The binder covered an exposed strand edge and a neighbouring helix on an acylphosphatase from Campylobacterota. The strand offered backbone groups for hydrogen bonding, aromatic and other nonpolar side chains lay between strand and helix, and acidic residues bordered the patch.

The target sequence was: MEWYRFIIFGKVQGVFYRKFVSQAMMKKHYKGYIQNLDDGTVEVVAEVFDDDFNTFMAILNEGSPSSLVEDIQYEIIDDAEFTTDGFEIRY

The starting design, a minibinder of 86 residues, was: MPLVKLKVPERDRRRMEAPMEAALDRAEDLAAREGVPVEPLERDARNGVATYRVASMDGARRFAHFFRSFLSREERRGVRISGRLR

Co-folded model of the target and the binder:
């Protein structure tokens, strides 16, 4: 299990990306948050277990019916500084 | 193709050169034994940077794990691991 910070590039704002992704993450009981950034990208910070990695990435790549993910960048975070009981949208 | 990027901040570069070099050697050896193909695009432990191309997202995760497993807890704090997954 590791904490990740993902940055999602593409047609990912104004297309309900956060709504669809957060709903899918909640159904899987994944922990983290999703947030639009000022540069047009989407940030996802989450706790991802090894067995869940492929499913988690599939959710990020699928997004919403209107979204188009062009790139996903990541960073492994050794010291997650937040606690959450589930998956949330941050503004 | 997915990438794994490793970066040591300038303030830690000198102390991390030897541990990073050894961990990269061991991680490449383990990746070969485990069937995780990696291609070094850049490897310069002296300047605290390395970049690998990896065939899959799961392979990128596994290679990053291999590398970290050869570092102490304190040494892990001296290396940022990032990349791209598409």
């Amino acid at each position: 299990m590791e904490w990740y910070r993902f940055i999602i590039f593409g047609k990912v704002q104004g297309v309900f990306y956060r709504k669809f992704v957060s709903q899918a993450m909640m159904k899987k009981h994944y922990k983290g948050y999703i947030q639009n950034l000022d540069d047009g990208t989407v940030e996802v910070v989450a706790e991802v277990f090894d067995d869940d990695f492929n499913t988690f990435m599939a959710i990020l790549n699928e997004g919403s019916p209107s979204s188009l993910v062009e790139d996903i960048q990541y960073e492994i975070i050794d010291d997650a500084e937040f606690t959450t009981d589930g998956f949330e949208i941050r503004y | 193709m997915p990438l794994v990027k490793l970066k040591v901040p300038e303030r830690d570069r000198r102390r991390m050169e030897a541990p990073m070099e050894a961990a990269l050697d061991r991680a490449e050896d383990l990746a070969a034994r485990e069937g995780v193909p990696v291609e070094p695009l850049e490897r310069d432990a002296r300047n605290g940077v390395a970049t690998y191309r990896v065939a899959s997202m799961d392979g990128a995760r596994r290679f990053a794990h291999f590398f970290r497993s050869f570092l102490s807890r304190e040494e892990r704090r001296g290396v940022r691991i990032s990349g791209r997954l598409r």

All structures and outcomes here were computed, so each verdict describes the quality of a predicted interface, with no experiment behind it. In the starting model, the binder's fourth strand paired with the target's edge around Y74, while its second helix lay across the adjoining surface. A script made each variant from the incumbent, the best design up to that point.

The first variant combined R68→F in the binder's second helix with L85→N in its C-terminal tail, and was predicted to be strongly deleterious. R68 had formed salt bridges with target E2 and D78, while L85 had nestled against target F6, M57 and Y74 and paired its backbone with I72. No reliable binding mode emerged. Lost charge pairing and a polar amide on a nonpolar patch could both have contributed.

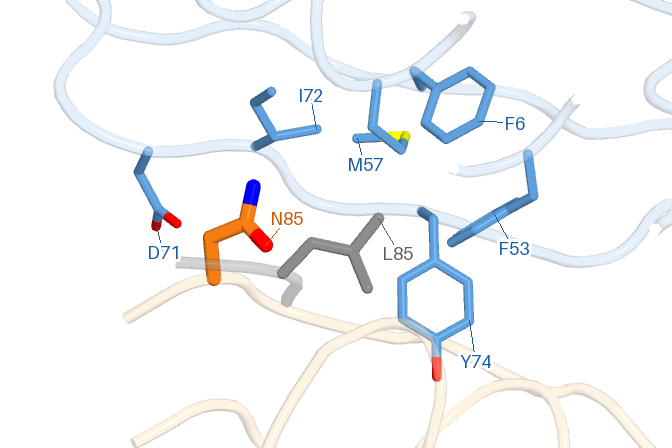
Binder L85→N is overlaid on the earlier pose near target F6, M57 and Y74, with the old side chain gray, the new one orange and target residues blue. Only one of the repeated predictions is pictured each time, with dashes for its possible hydrogen bonds; the description keeps to bonds found in a majority of the models.

Made alone, L85→W was predicted to be deleterious. The leucine's fit against target F6, M57 and Y74 gave way to an uncertain placement of the binder. Since tryptophan is also hydrophobic, its size or shape was the likely difficulty.

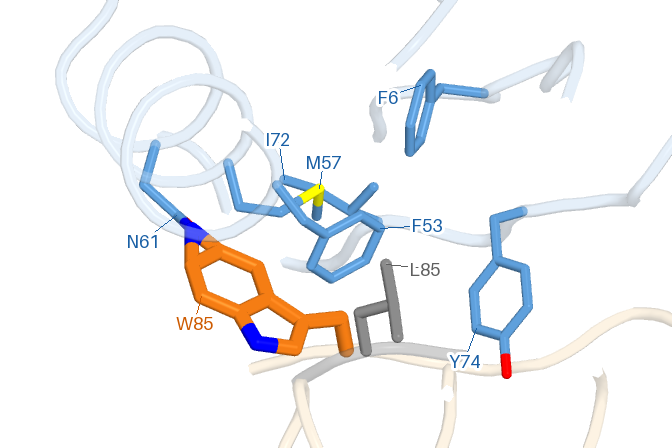
Binder L85→W is shown beside target F6, M57, I72 and Y74.

Pairing I81→H in the fourth strand with R86→K at the C terminus gave a strongly deleterious prediction. I81 had met target I76 through both backbone and side chain, and R86 had hydrogen-bonded to target N61 and the backbone of V69. Histidine is more polar than isoleucine, and lysine lacks arginine's broad hydrogen-bonding group, but without a dependable model of the complex neither explanation could be checked.

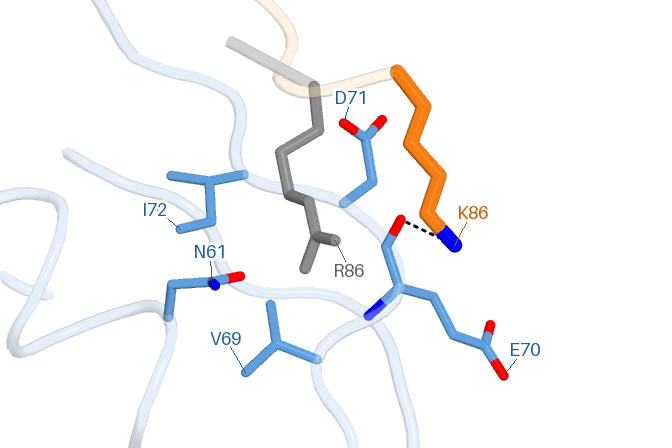
Binder R86→K is shown with target N61, V69 and D71.

R61→F in the second helix, together with I81→S, was predicted to be deleterious. R61 had lain against target D50 and F53, forming a salt bridge with the aspartate. Phenylalanine could not supply that charge, and serine offered little nonpolar surface to target I76. Either loss might explain why the binder found no convincing position.

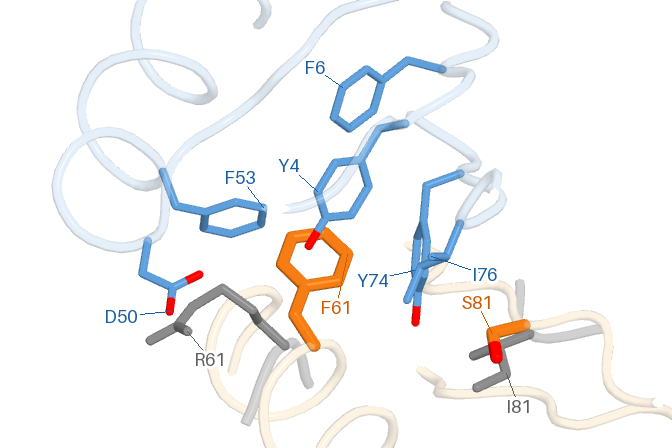
Binder R61→F and I81→S are superimposed on the earlier pose, near target D50, F53 and I76.

The single mutation R61→S was also deleterious in the prediction. Serine still touched target F53 but lost D50. Elsewhere, binder M57, D58 and R86 gained contacts, whereas L3 and S82 lost hydrogen bonds to target Y74 and L85 left target F6. The long, charged arginine thus appeared to help set the position of the whole binder.

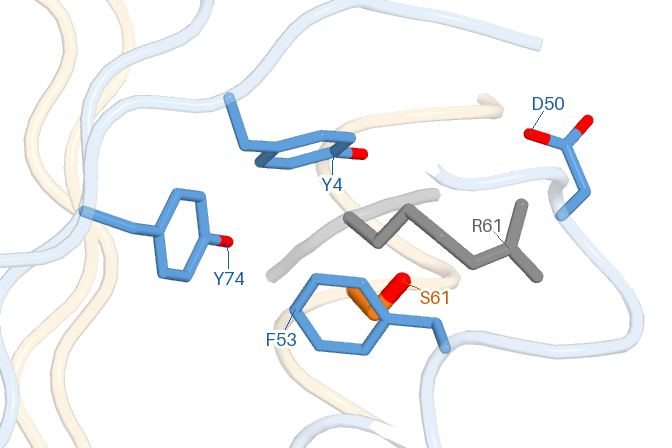
Binder R61→S is shown among target Y4, D50, F53 and Y74.

For R68→Q with L85→S, the predicted effect was strongly deleterious. Glutamine could not reproduce the salt bridges to target E2 and D78, and serine was probably too small and polar to cover target F6, M57 and Y74. The new contacts could not be assigned with confidence.

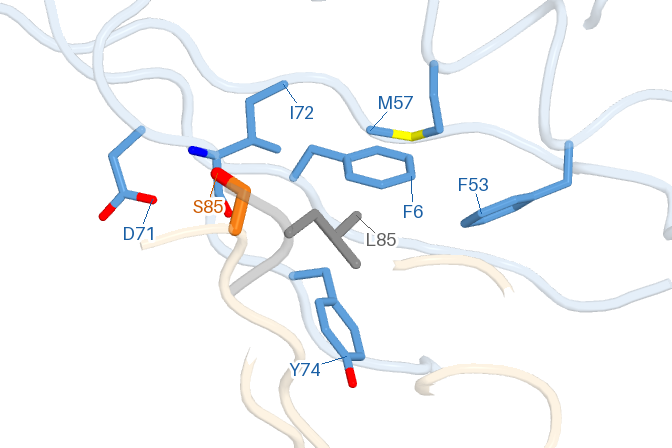
Binder L85→S is laid over the earlier pose beside target F6, M57 and Y74.

A triple mutation along the fourth strand, R80→F, S82→T and R84→K, was predicted to be deleterious. R80 and R84 had paired with target E75 and D71, respectively, while S82 had contacted target Y74 and E75. The modelled complex became uncertain. Removing the charge at position 80 was the most drastic chemical change, although its effect was not isolated.

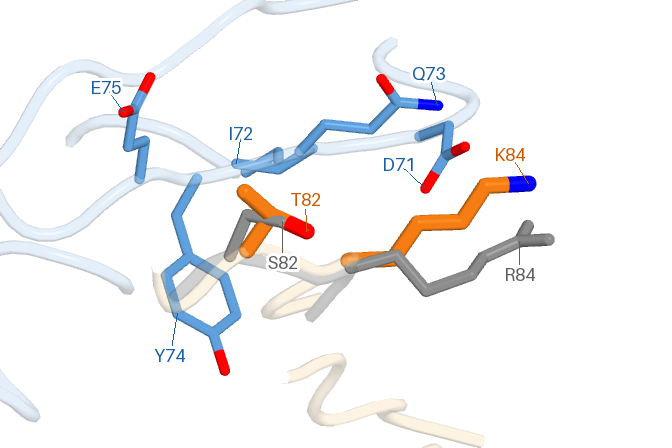
Binder R84→K and S82→T are overlaid on the earlier pose along target D71 to E75.

R84→A and R86→P together were predicted to be deleterious. Alanine gave up the salt bridge to target D71, and proline only grazed target N61, where arginine had made a hydrogen bond. Binder S82 also lost its bond to target Y74, and L85 its contact with F6, suggesting that the end of the chain had loosened.

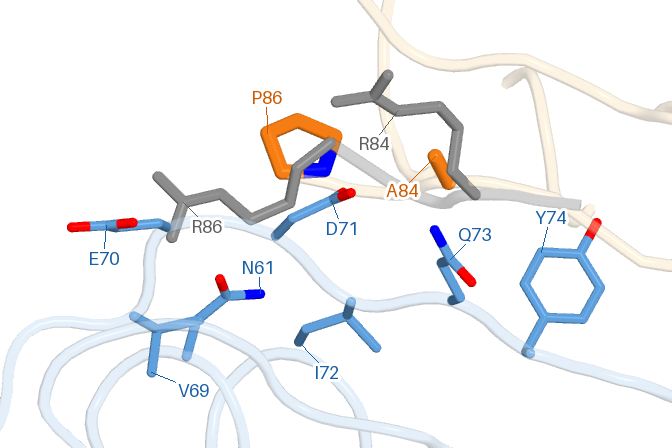
Binder R84→A and R86→P are shown with target N61, V69, D71 and Q73.

When R68→Q was combined with L85→Y, the prediction was strongly deleterious. The charge facing target E2 and D78 was again removed, and a rigid phenol replaced the leucine beside target F6 and Y74. No trustworthy arrangement resulted. Poor accommodation of the ring would agree with the tryptophan result, though the mutation at position 68 may have shared the cost.

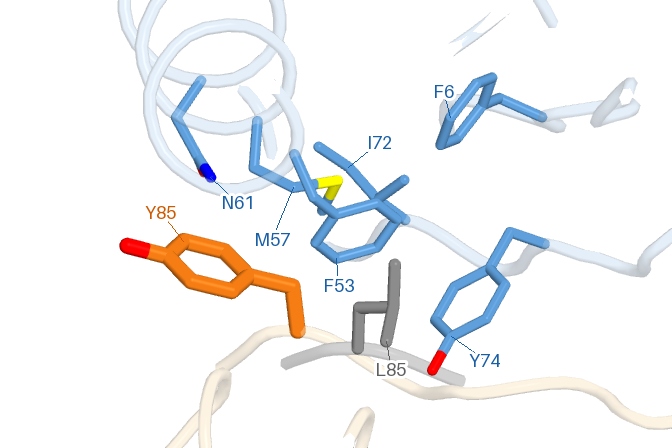
Binder L85→Y is shown near target F6, M57 and Y74.

The combination of R61→F and L85→K was predicted to be deleterious, leaving the starting design still the incumbent. It took a positive charge away from target D50 and introduced one where leucine had met the nonpolar patch around target F6. Both changes looked chemically mismatched, and the binder could not be placed securely.

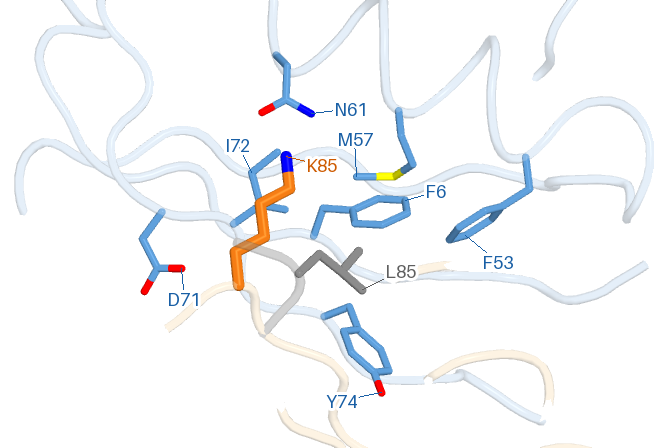
Binder L85→K is superimposed on the earlier pose beside target F6, M57, I72 and Y74.

D58→W in the second helix, together with I81→V, was predicted to be beneficial, and this variant became the incumbent. Aspartate had only brushed target F53 and N54, whereas tryptophan rested against D50 and F53. Valine preserved the backbone pairing and side-chain contact with target I76. Binder R61 also gained packing and a hydrogen bond with target Y4, and bonded to the backbone of V48. The broad indole surface was a plausible source of the gain, but neither mutation was tested alone.

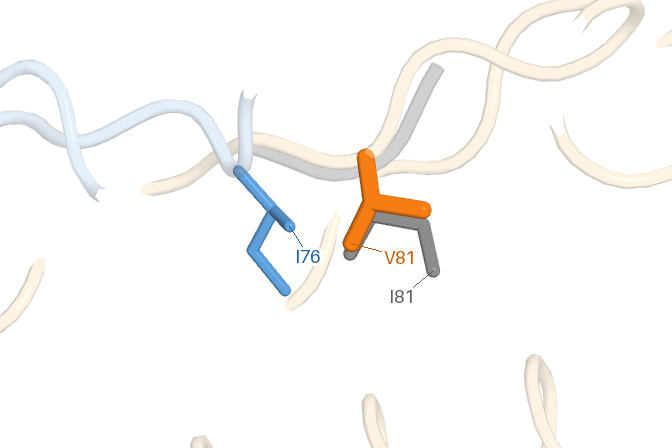
Binder I81→V is shown next to target I76.

M57→P, in the binder's second helix, was predicted to be beneficial and was carried forward. The methionine had touched target F53 and the target's own M57. Proline kept only F53, and binder R86 lost its packing against target I72, so the contacts did not explain the improvement. Proline may instead have steadied the local backbone.

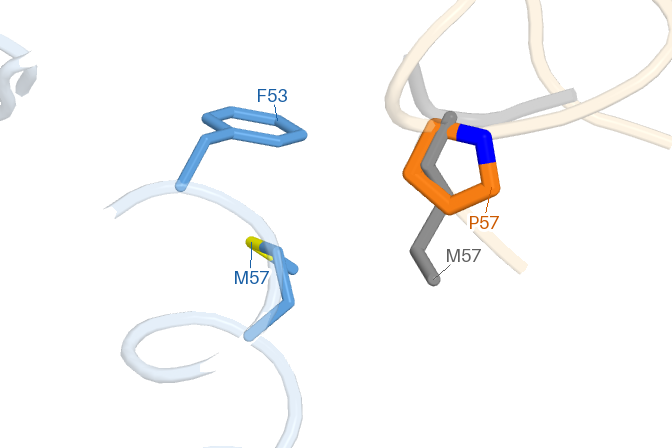
Binder M57→P is shown with target F53 and M57.

The reversions W58→D and V81→I, accompanied by G83→P in the fourth strand, were predicted to be strongly deleterious. G83 had paired its backbone with target Y74, and W58 had covered target D50 and F53. The variant had no well-defined binding mode. Proline lacks an amide hydrogen and fits poorly within strands, so it probably disturbed the pairing, although the simultaneous reversal of a beneficial pair obscured its share.

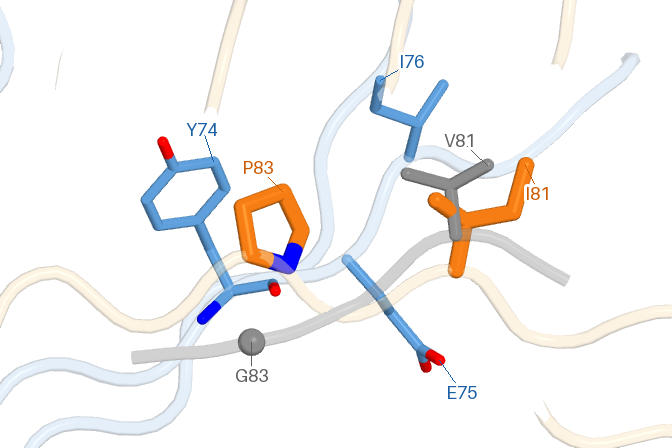
Binder G83→P and V81→I are shown along target Y74, E75 and I76.

D25→R and L30→A in the first helix, with S82→T in the fourth strand, gave a beneficial prediction, and all three entered the incumbent. Neither helix position made a persistent contact with the target before or after. Threonine, like serine, bonded through the backbone to target Y74 and lay against E75. The contacts therefore offered no explanation. Threonine's preference for strands might have helped, but S82→T had also appeared in a deleterious combination, and the helix mutations could have acted through the binder's fold.

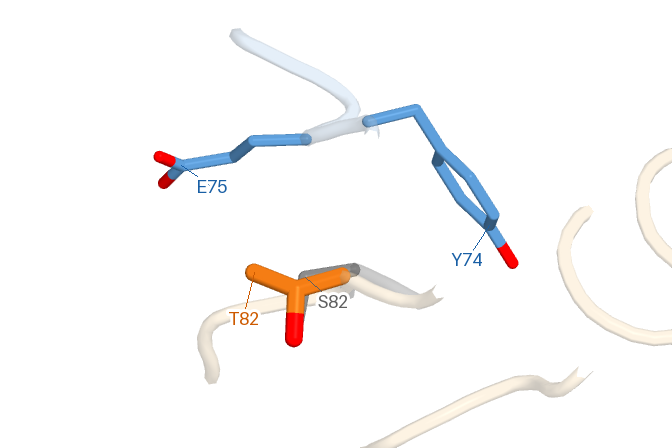
Binder S82→T is shown beside target Y74 and E75.

R84→M with L85→K was predicted to be strongly deleterious. Methionine lost the salt bridge to target D71. In the incumbent, L85 had fitted against target F6, I72 and Y74 and paired with the I72 backbone, whereas lysine merely skimmed M57, N61 and I72. Binder H65, R68 and R76 gained contacts while L3, P57 and W58 lost some, suggesting that the binder shifted as its tail disengaged.

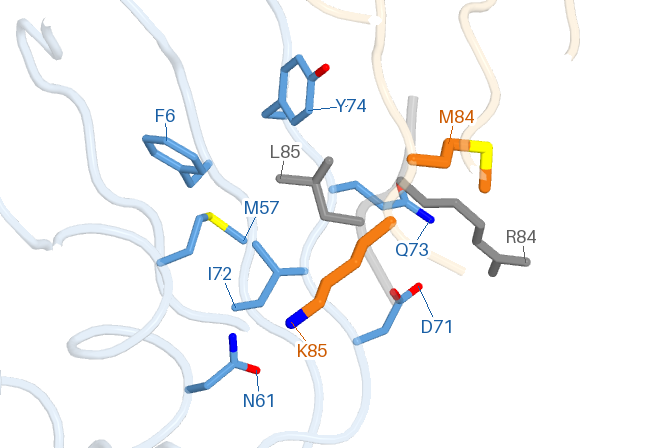
Binder R84→M and L85→K are shown with target F6, D71, I72 and Y74.

The prediction for V81→K with R84→H was likewise strongly deleterious. Lysine put a charge where valine had met the nonpolar target I76, and histidine, shorter than arginine and mostly uncharged, was probably a poorer partner for target D71. The model was too uncertain to show what replaced those interactions.

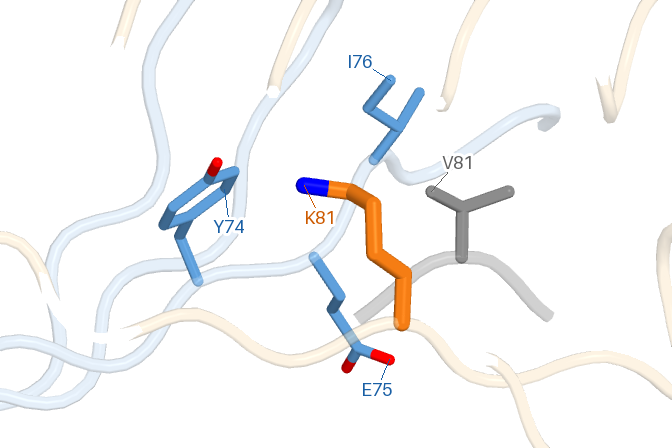
Binder V81→K is shown near target Y74, E75 and I76.

Together, P57→L, R77→N in the third helix and R86→I were predicted to be strongly deleterious. Leucine made only glancing contact with target F53, against which proline had sat. Isoleucine lay against target D71 and I72 but lost the arginine's hydrogen bond to N61 and its contact with V69. Position 77 stayed at the fringe near target D78, making the other mutations the likelier causes.

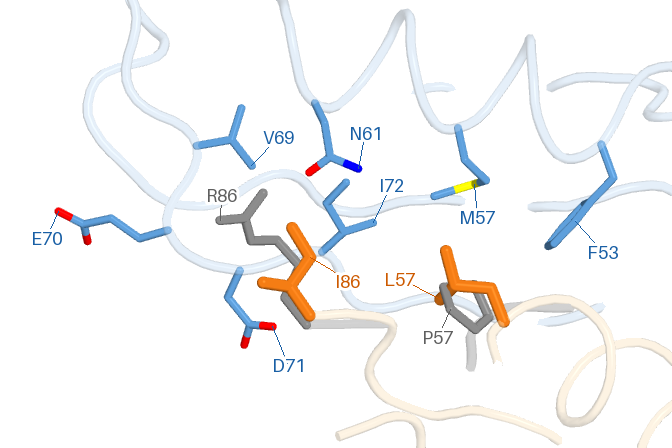
Binder P57→L and R86→I are shown with target F53, N61, V69, D71 and I72.

On its own, R77→T was predicted to be neutral, and the incumbent was retained. Both arginine and threonine scarcely reached target D78, so the charge at this position apparently contributed little.

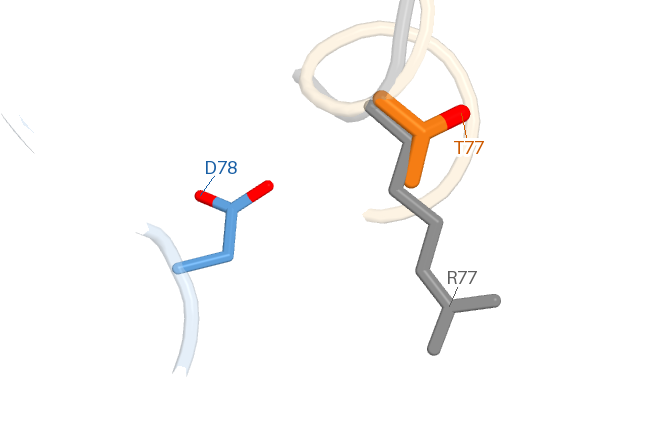
Binder R77→T is shown near target D78.

The best design overall carried D25→R, L30→A, M57→P, D58→W, I81→V and S82→T. Its interface was modelled with confidence and was predicted to be far better than that of the starting design.

Its sequence was: MPLVKLKVPERDRRRMEAPMEAALRRAEDAAAREGVPVEPLERDARNGVATYRVASPWGARRFAHFFRSFLSREERRGVRVTGRLR

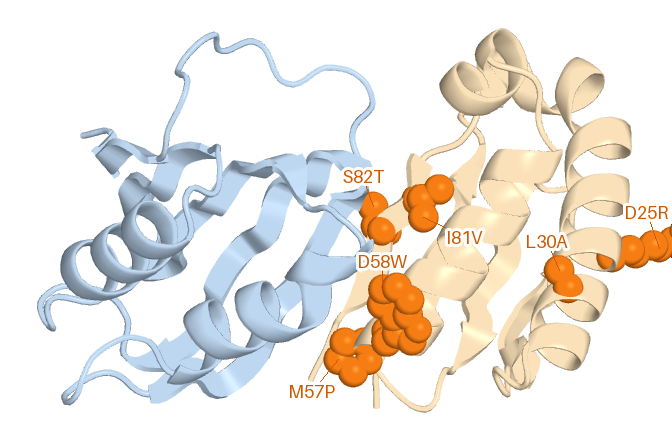
The final complex is shown with the target pale blue, the binder pale orange and the side chains that differ from the start as orange spheres.

Against this target, the predictions favored a binder that paired its backbone with target I76, Y74 and I72, here through positions 81, 83 and 85. That arrangement was suited by a branched nonpolar residue at 81, glycine at 83, and leucine at 85 against target F6, I72 and Y74. Beside the strand, proline at 57 and tryptophan at 58 covered target F53, while arginine at 61 reached Y4 and D50. Arginines at 68, 80 and 84 matched target E2, E75 and D71, and another at 86 bonded to N61, although these four were altered only in combinations. The predictions argued against proline within the pairing strand, polar or charged residues at 81 and 85, a bulky ring at 85, and removal of the arginines that engaged the target's acidic border.